# Fitting a minibinder to a DUF1799 protein

The target is a DUF1799 domain-containing protein from Gammaproteobacteria, and the sequence used here may be a single domain of it. The binding site is mostly helical, with nonpolar side chains bordered by charged ones.

Target sequence: MIDKIAGQKSDAPDIQPGNEITVRLFFSVATQWLWVNSGFSSTRVGLNYPAVDVRAKTKPDYLALQPEQQEWVWDGIQRMEAAALKVWNSKD

Starting minibinder, 87 residues: QLSKEEILNSPKFQKILKLLMAAFEDDEDDEDIDDEEEDEIIEEFKEEFSELGVKPPKSNKGSKKKFRKKLFKAAVNNPDKFLKVLQ

This is the structural model for those sequences.
Amino acid sequence: MIDKIAGQKSDAPDIQPGNEITVRLFFSVATQWLWVNSGFSSTRVGLNYPAVDVRAKTKPDYLALQPEQQEWVWDGIQRMEAAALKVWNSKD
Amino acid sequence: QLSKEEILNSPKFQKILKLLMAAFEDDEDDEDIDDEEEDEIIEEFKEEFSELGVKPPKSNKGSKKKFRKKLFKAAVNNPDKFLKVLQ
Repeated sequence: MIDKIAGQKSDAPDIQPGNEITVRLFFSVATQWLWVNSGFSSTRVGLNYPAVDVRAKTKPDYLALQPEQQEWVWDGIQRMEAAALKVWNSKD
Repeated sequence: QLSKEEILNSPKFQKILKLLMAAFEDDEDDEDIDDEEEDEIIEEFKEEFSELGVKPPKSNKGSKKKFRKKLFKAAVNNPDKFLKVLQ
């Protein structure tokens, strides 16, 4: 049922609920980065997704999401992961 | 002193989430946050952002995009300090 709001107006832009949960989850797992060490450097290569999954399943707001919205959270985590890797691994 | 979970769920942090989500969603389109709402959040937390080393933006879109990216960079470089300053 997606036509129930045709007559309603809203002045404020809506933020998708999954995006708030995504950002909150991302920062709650800031210690769960995987590293690759070479003899002279250490580089983050990605998140420990099994650990992130365990943390997400402890959060009631994530569990209350519909399955489609849960997929948005995981897509968002991957995008934030890529953005963070770009920050750390950027040349400049 | 608030715990990490208490900070992440606070109304104060929810406003900051809007700025971080705008930086996160900037790959293809810049129209995710209202300029007036962004200005209100920046004014409300300008001292906190200054503590993080993030200067307030000018009123143009280019400066606001750079500001949001610098804020995100500060957050990922030192998450504990970021959360503590915004508690």

One helical stretch of the site runs from the target's Asn19 to Ser28 and another from Arg79 to Trp88, with Ala30 and Lys59 contributed by loops. All structures and outcomes here come from computation, and none has been measured. Each trial mutates the best binder so far, called the parent sequence.

## Helix 2 and the target's Phe27 region

Trial 1 changes the binder's Leu17, which rests against the target's Glu20 and Val23, to Ile. Predicted affinity rises, and Ile17 enters the parent sequence. It touches the same residues, so the contacts offer no clear explanation, though the branched shape may fit better.

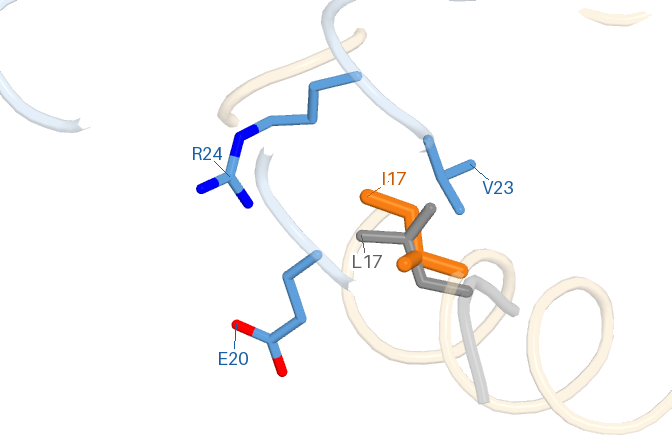
Leu17 to Ile beside the target's Glu20, Val23 and Arg24, with the old side chain gray, the new one orange and target residues blue. Here and below, any dashes link polar atoms that lie close in one sampled model; the description keeps to bonds found in a majority of the models.

Trial 2 combines Asp32 to Gly, Ala75 to Ser, Asn77 to His and Pro79 to Lys. In that order, the original residues meet the target's Ile15, Phe27, Trp88 (by a hydrogen bond) and Ala30. Computed binding goes down sharply. Gly32 loses contact and His77 only grazes Trp88, while Ser75 and Lys79 both lie against Phe27. The missing hydrogen bond or the polar groups beside an aromatic ring could be responsible.

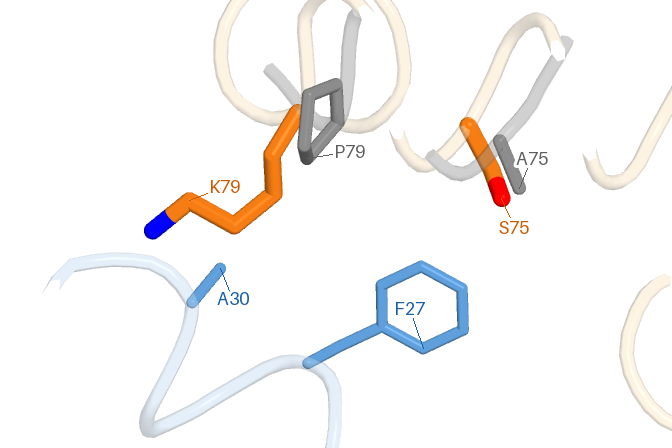
Pro79 to Lys and Ala75 to Ser, with the target's Phe27 and Ala30.

Trial 3 pairs Asn9 to Gln with Phe24 to Asp. Asn9 brushes the target's Arg24, and Phe24 leans on its Arg79 and Met80. The variant is a poorer predicted binder. Gln9 sits more firmly against Arg24, but Asp24 holds no contact, suggesting that a short carboxylate cannot replace the ring's broad nonpolar face.

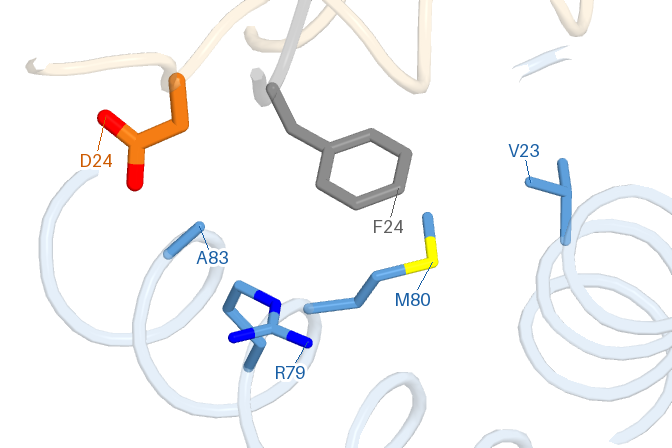
Phe24 to Asp near the target's Val23, Arg79, Met80 and Ala83.

## Nonpolar contacts across the site

Trial 4 makes Leu8 to Phe, Ile17 to Asn, Phe24 to Leu and Ala75 to Val. On the target, Leu8 touches Arg24 and Ser28, Ile17 touches Glu20 and Val23, Phe24 touches Arg79 and Met80, and Ala75 touches Phe27. Predicted affinity falls steeply. The binder can no longer be placed reliably, so there are no new contacts to read. Reshaping so much of the binding face may spoil the fit.

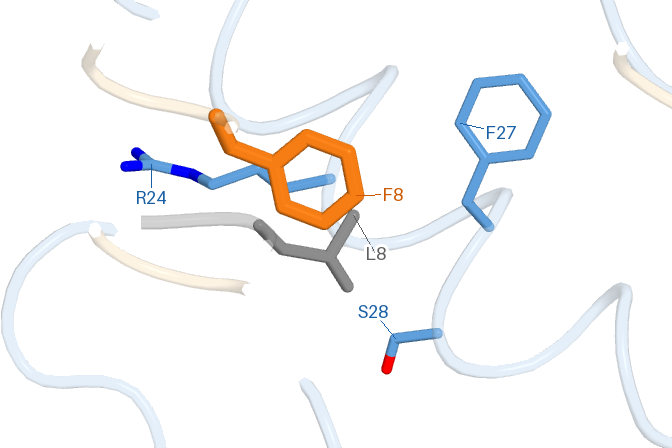
Leu8 to Phe, with the target's Arg24, Phe27 and Ser28.

In trial 5 the mutations are Leu8 to Ser, Phe24 to Ile, Asp32 to Glu and Val76 to Ala. Leu8, Phe24 and Asp32 have the partners already described, and Val76 nestles among the target's Phe26, Ala84, Val87 and Trp88. The set is predicted to be very harmful. Its placement is again uncertain, plausibly because the smaller side chains bury less nonpolar surface.

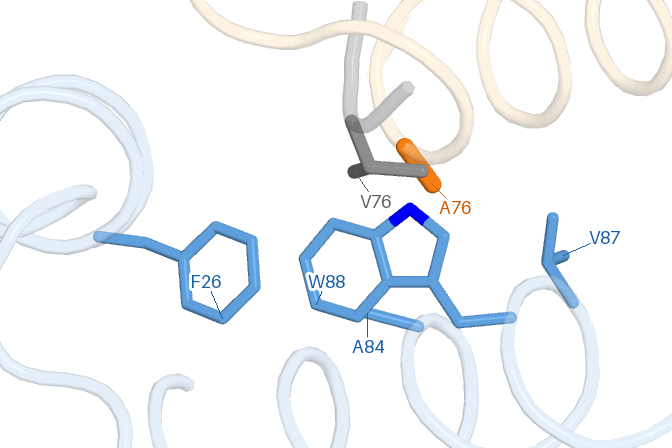
Val76 to Ala among the target's Phe26, Ala84, Val87 and Trp88.

Trial 6 brings Phe72 to Ile, Asn77 to Val and Pro79 to Ile. Phe72 covers the target's Ala83, Ala84 and Val87, Asn77 hydrogen-bonds to its Trp88, and Pro79 meets its Ala30. This is a much poorer predicted binder, with no dependable bound arrangement. The replacements are all nonpolar, so shape and hydrogen bonding probably matter too.

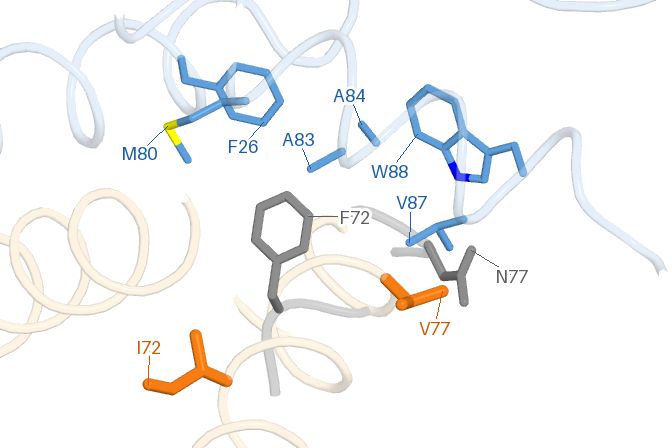
Phe72 to Ile and Asn77 to Val, laid onto the parent's pose near the target's Ala83, Ala84, Val87 and Trp88.

## The rim and the Trp88 patch

Trial 7 tests Gln14 to Ser and Asp29 to Glu. Gln14 skims the target's Arg24, while Asp29 has no lasting partner. Computed binding goes up, and both mutations are kept. Ser14 hydrogen-bonds to Arg24 and Glu29 stays free. That bond is a plausible cause, although it fades to a light touch in a later parent sequence.

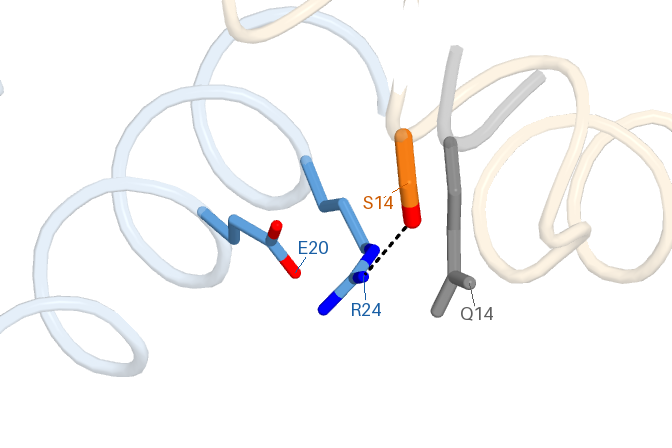
Gln14 to Ser beside the target's Glu20 and Arg24.

Trial 8 takes Glu5 to Tyr and Val76 to Met. Glu5 forms a salt bridge with the target's Lys59, and Val76 occupies the patch beside its Trp88. Predicted affinity falls. Tyr5 finds no partner, Met76 trades the target's Val87 for Phe27, and the binder's Leu8 leaves the target's Ser28. Either the lost charge pair or the longer side chain at 76 may be the cost.

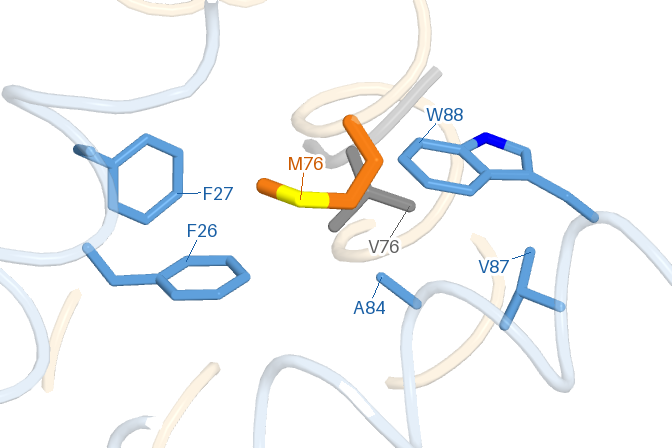
Val76 to Met, with the target's Phe26, Phe27, Ala84, Val87 and Trp88.

Trial 9 changes Glu25 to Met, Glu38 to Phe, Ile42 to Val and Lys84 to Ser, all binder positions without steady target contact. Together they are predicted to be helpful and join the parent sequence. The new residues make no steady contact either, although the binder's Phe24 picks up contact with the target's Arg79. Any benefit is presumably indirect.

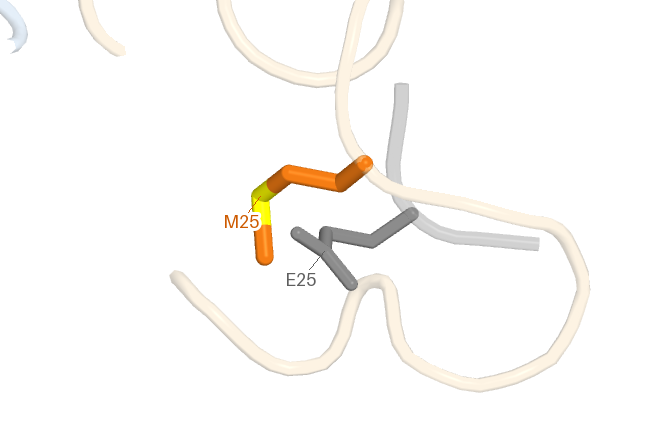
Glu25 to Met, with no target residue near enough to draw.

## Side chains facing the two target helices

Trial 10 applies Leu8 to Asp, Phe72 to Asp and Asn77 to Val. Leu8 touches the target's Phe27 and Ser28 and makes a backbone hydrogen bond to its Arg24. Phe72 and Asn77 still face the helix that carries Trp88. Computed binding drops a long way, and no trustworthy pose emerges. Burying carboxylates against nonpolar surface is costly, which may explain it, along with the loss of Asn77's amide.

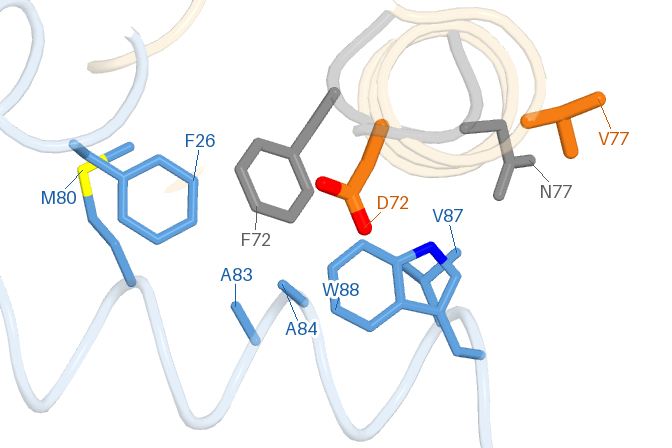
Phe72 to Asp and Asn77 to Val, laid onto the parent's pose near the target's Ala83, Ala84, Val87 and Trp88.

Trial 11 combines Ile17 to Leu, Leu20 to Ser and Phe24 to Ala. Ile17 lies along the target's Glu20, Val23 and Arg24, Leu20 meets its Phe27, and Phe24 spans its Val23, Arg79 and Met80. The result is a far poorer predicted binder. Leu17 loses Arg24, Ser20 makes no contact and Ala24 is left with only faint ones. The binder shifts and the salt bridge to the target's Lys59 breaks, probably because helix 2 has lost so much bulk.

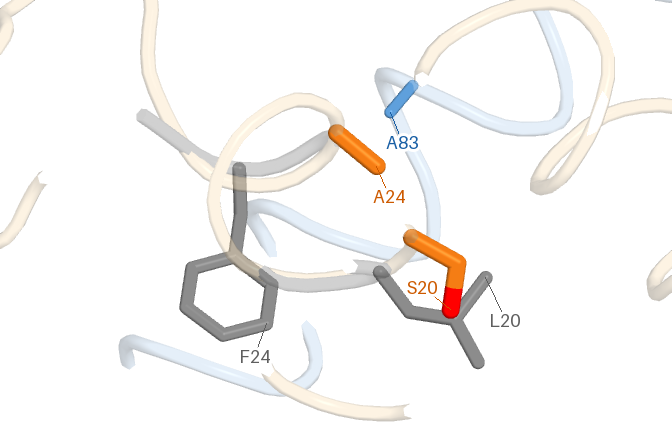
Phe24 to Ala and Leu20 to Ser near the target's Ala83, with the old binder laid onto the new pose.

## Around Arg79 and Glu20

Trial 12 makes Ile16 to Val, Asp26 to Glu and Lys70 to Ala, none of which starts with a steady partner. Predicted affinity rises, and all three are carried forward. Glu26 forms a salt bridge with the target's Arg79, likely thanks to its longer reach. Val16 and Ala70 stay clear, but the binder's Phe13 and Phe82 now meet the target's Arg24 and Phe27 respectively, so the bridge may be only part of the gain.

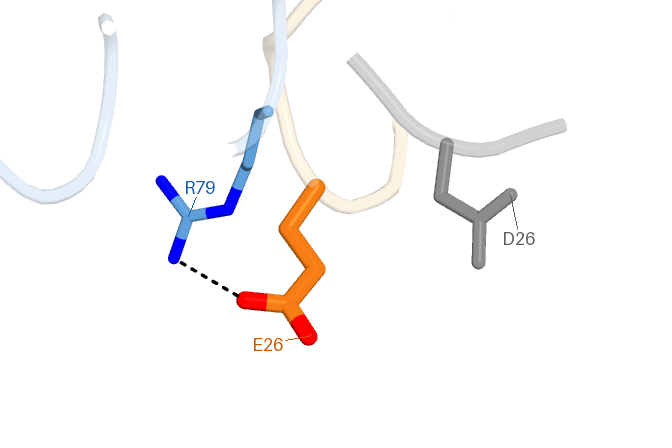
Asp26 to Glu beside the target's Arg79.

Trial 13 tries Ser14 to Tyr and Ala23 to Asp. Ser14 lightly touches the target's Glu20 and Arg24, and Ala23 has no partner. The pair is predicted to be harmful. Tyr14 settles against the target's Ile15 and Glu20, Asp23 stays unpaired, and the binder's Val76 loses the target's Phe27. The bulky ring may nudge the binder, or the aspartate may weaken helix 2.

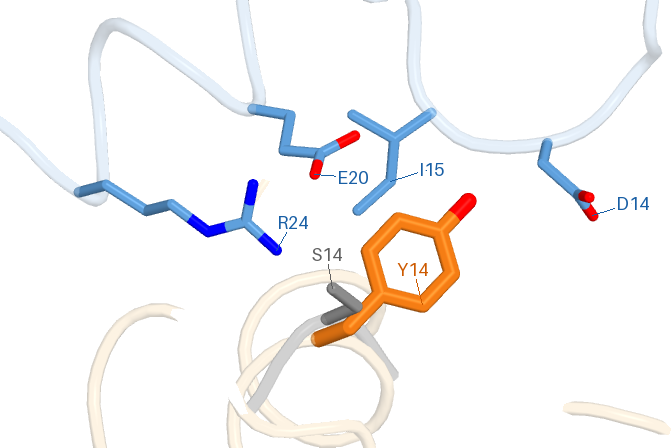
Ser14 to Tyr among the target's Asp14, Ile15, Glu20 and Arg24.

## The contact faces of helices 1, 2 and 4

Trial 14 changes Lys73 to Gln and Val76 to Asn. Lys73 rests on the target's Val87, and Val76 contacts its Phe26, Phe27, Ala84, Val87 and Trp88. Computed binding goes down heavily. Gln73 keeps Val87, but Asn76 retains only Ala84 and Trp88, and the binder's Phe13 and Phe82 lose their new contacts. A polar amide in this greasy patch is the likelier cause.

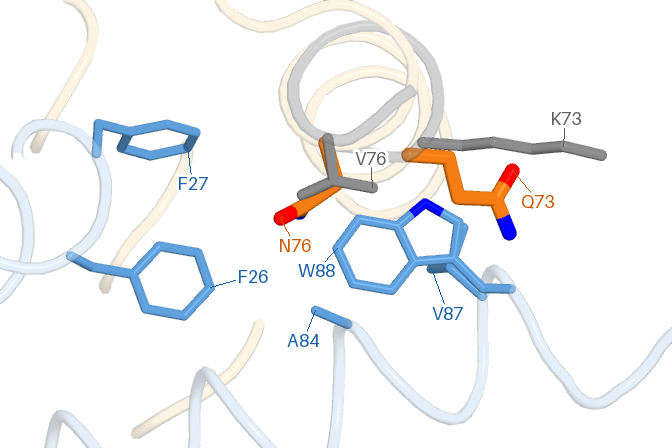
Val76 to Asn and Lys73 to Gln, with the target's Phe26, Phe27, Ala84, Val87 and Trp88.

Trial 15 introduces Glu5 to Leu, Phe13 to Ile, Ile17 to Leu and Phe24 to Tyr. On the target, Glu5 pairs with Lys59, while the others share Val23 and also reach Arg24, Glu20 and Met80 respectively. Predicted affinity falls substantially. Leu17 remains in contact and Tyr24 hydrogen-bonds to the target's Asn19, but the Lys59 bridge is gone and Ile13 touches nothing steadily. The losses appear to outweigh the new bond.

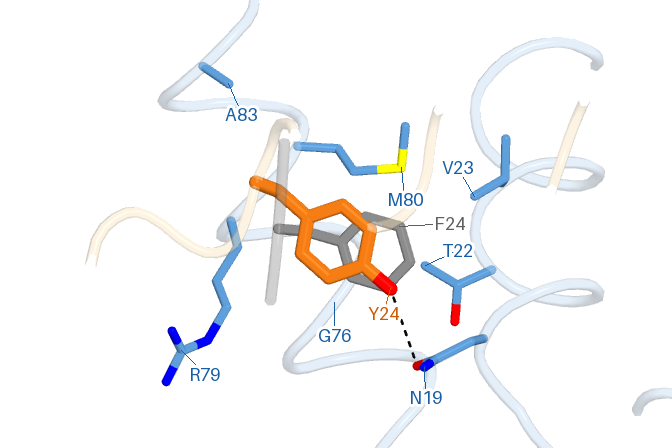
Phe24 to Tyr near the target's Asn19, Val23, Arg79 and Met80.

Trial 16 makes Leu8 to Ala, Phe24 to Leu, Glu26 to Leu and Lys73 to Glu. Leu8 touches the target's Arg24, Phe27 and Ser28, Phe24 its Val23 and Met80, Glu26 its Arg79 and Lys73 its Val87. The combination is predicted to be strongly harmful. Glu73 keeps Val87, but Ala8 has only a backbone hydrogen bond to Arg24, Leu24 loses contact, and Leu26 meets the target's Gly76 in place of the salt bridge. The binder shifts, perhaps for want of those anchors.

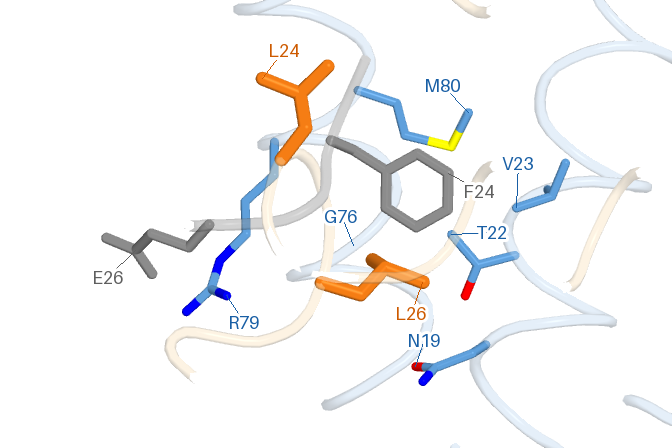
Phe24 to Leu and Glu26 to Leu near the target's Val23, Gly76, Arg79 and Met80.

## What the target favors

The best design is that of trial 12, which also carries the mutations from trials 1, 7 and 9. It is a far better predicted binder than the start, and its interface is modelled with confidence.

Final sequence: QLSKEEILNSPKFSKVIKLLMAAFMEDEEDEDIDDEEFDEIVEEFKEEFSELGVKPPKSNKGSKKKFRKALFKAAVNNPDKFLSVLQ

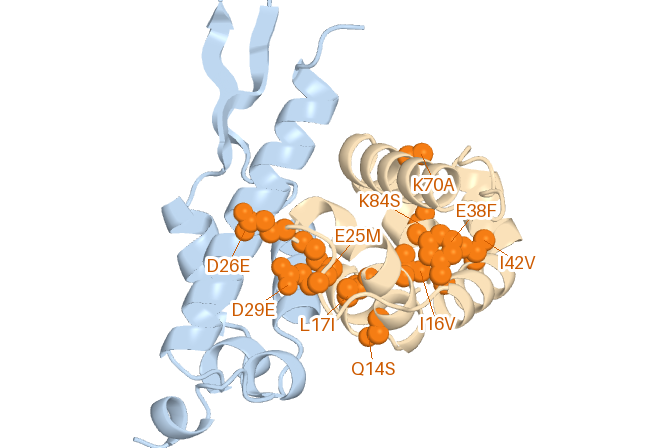
The final complex, with the target pale blue, the binder pale orange and side chains that differ from the start as orange spheres.

The predictions favor a well-fitted nonpolar face. The binder's Leu8, Leu20, Ala75 and Phe82 gather around the target's Phe27, while Phe13, Ile17 and Phe24 cover its Val23. The binder's Phe72 lies over the target's Ala83 and Ala84, and compact Val76 fits between its Phe26, Phe27 and Trp88. Only the preference for Ile over Leu at 17 was tested alone, so the rest is inferred from combined mutations and modelled contacts.

At the rim, the predictions favor glutamates at binder positions 5 and 26 for the target's Lys59 and Arg79, Asn77 for its Trp88, and a small polar residue at 14. They disfavor shrinking the nonpolar anchors, placing polar or charged groups among them, and giving up a salt bridge for extra bulk.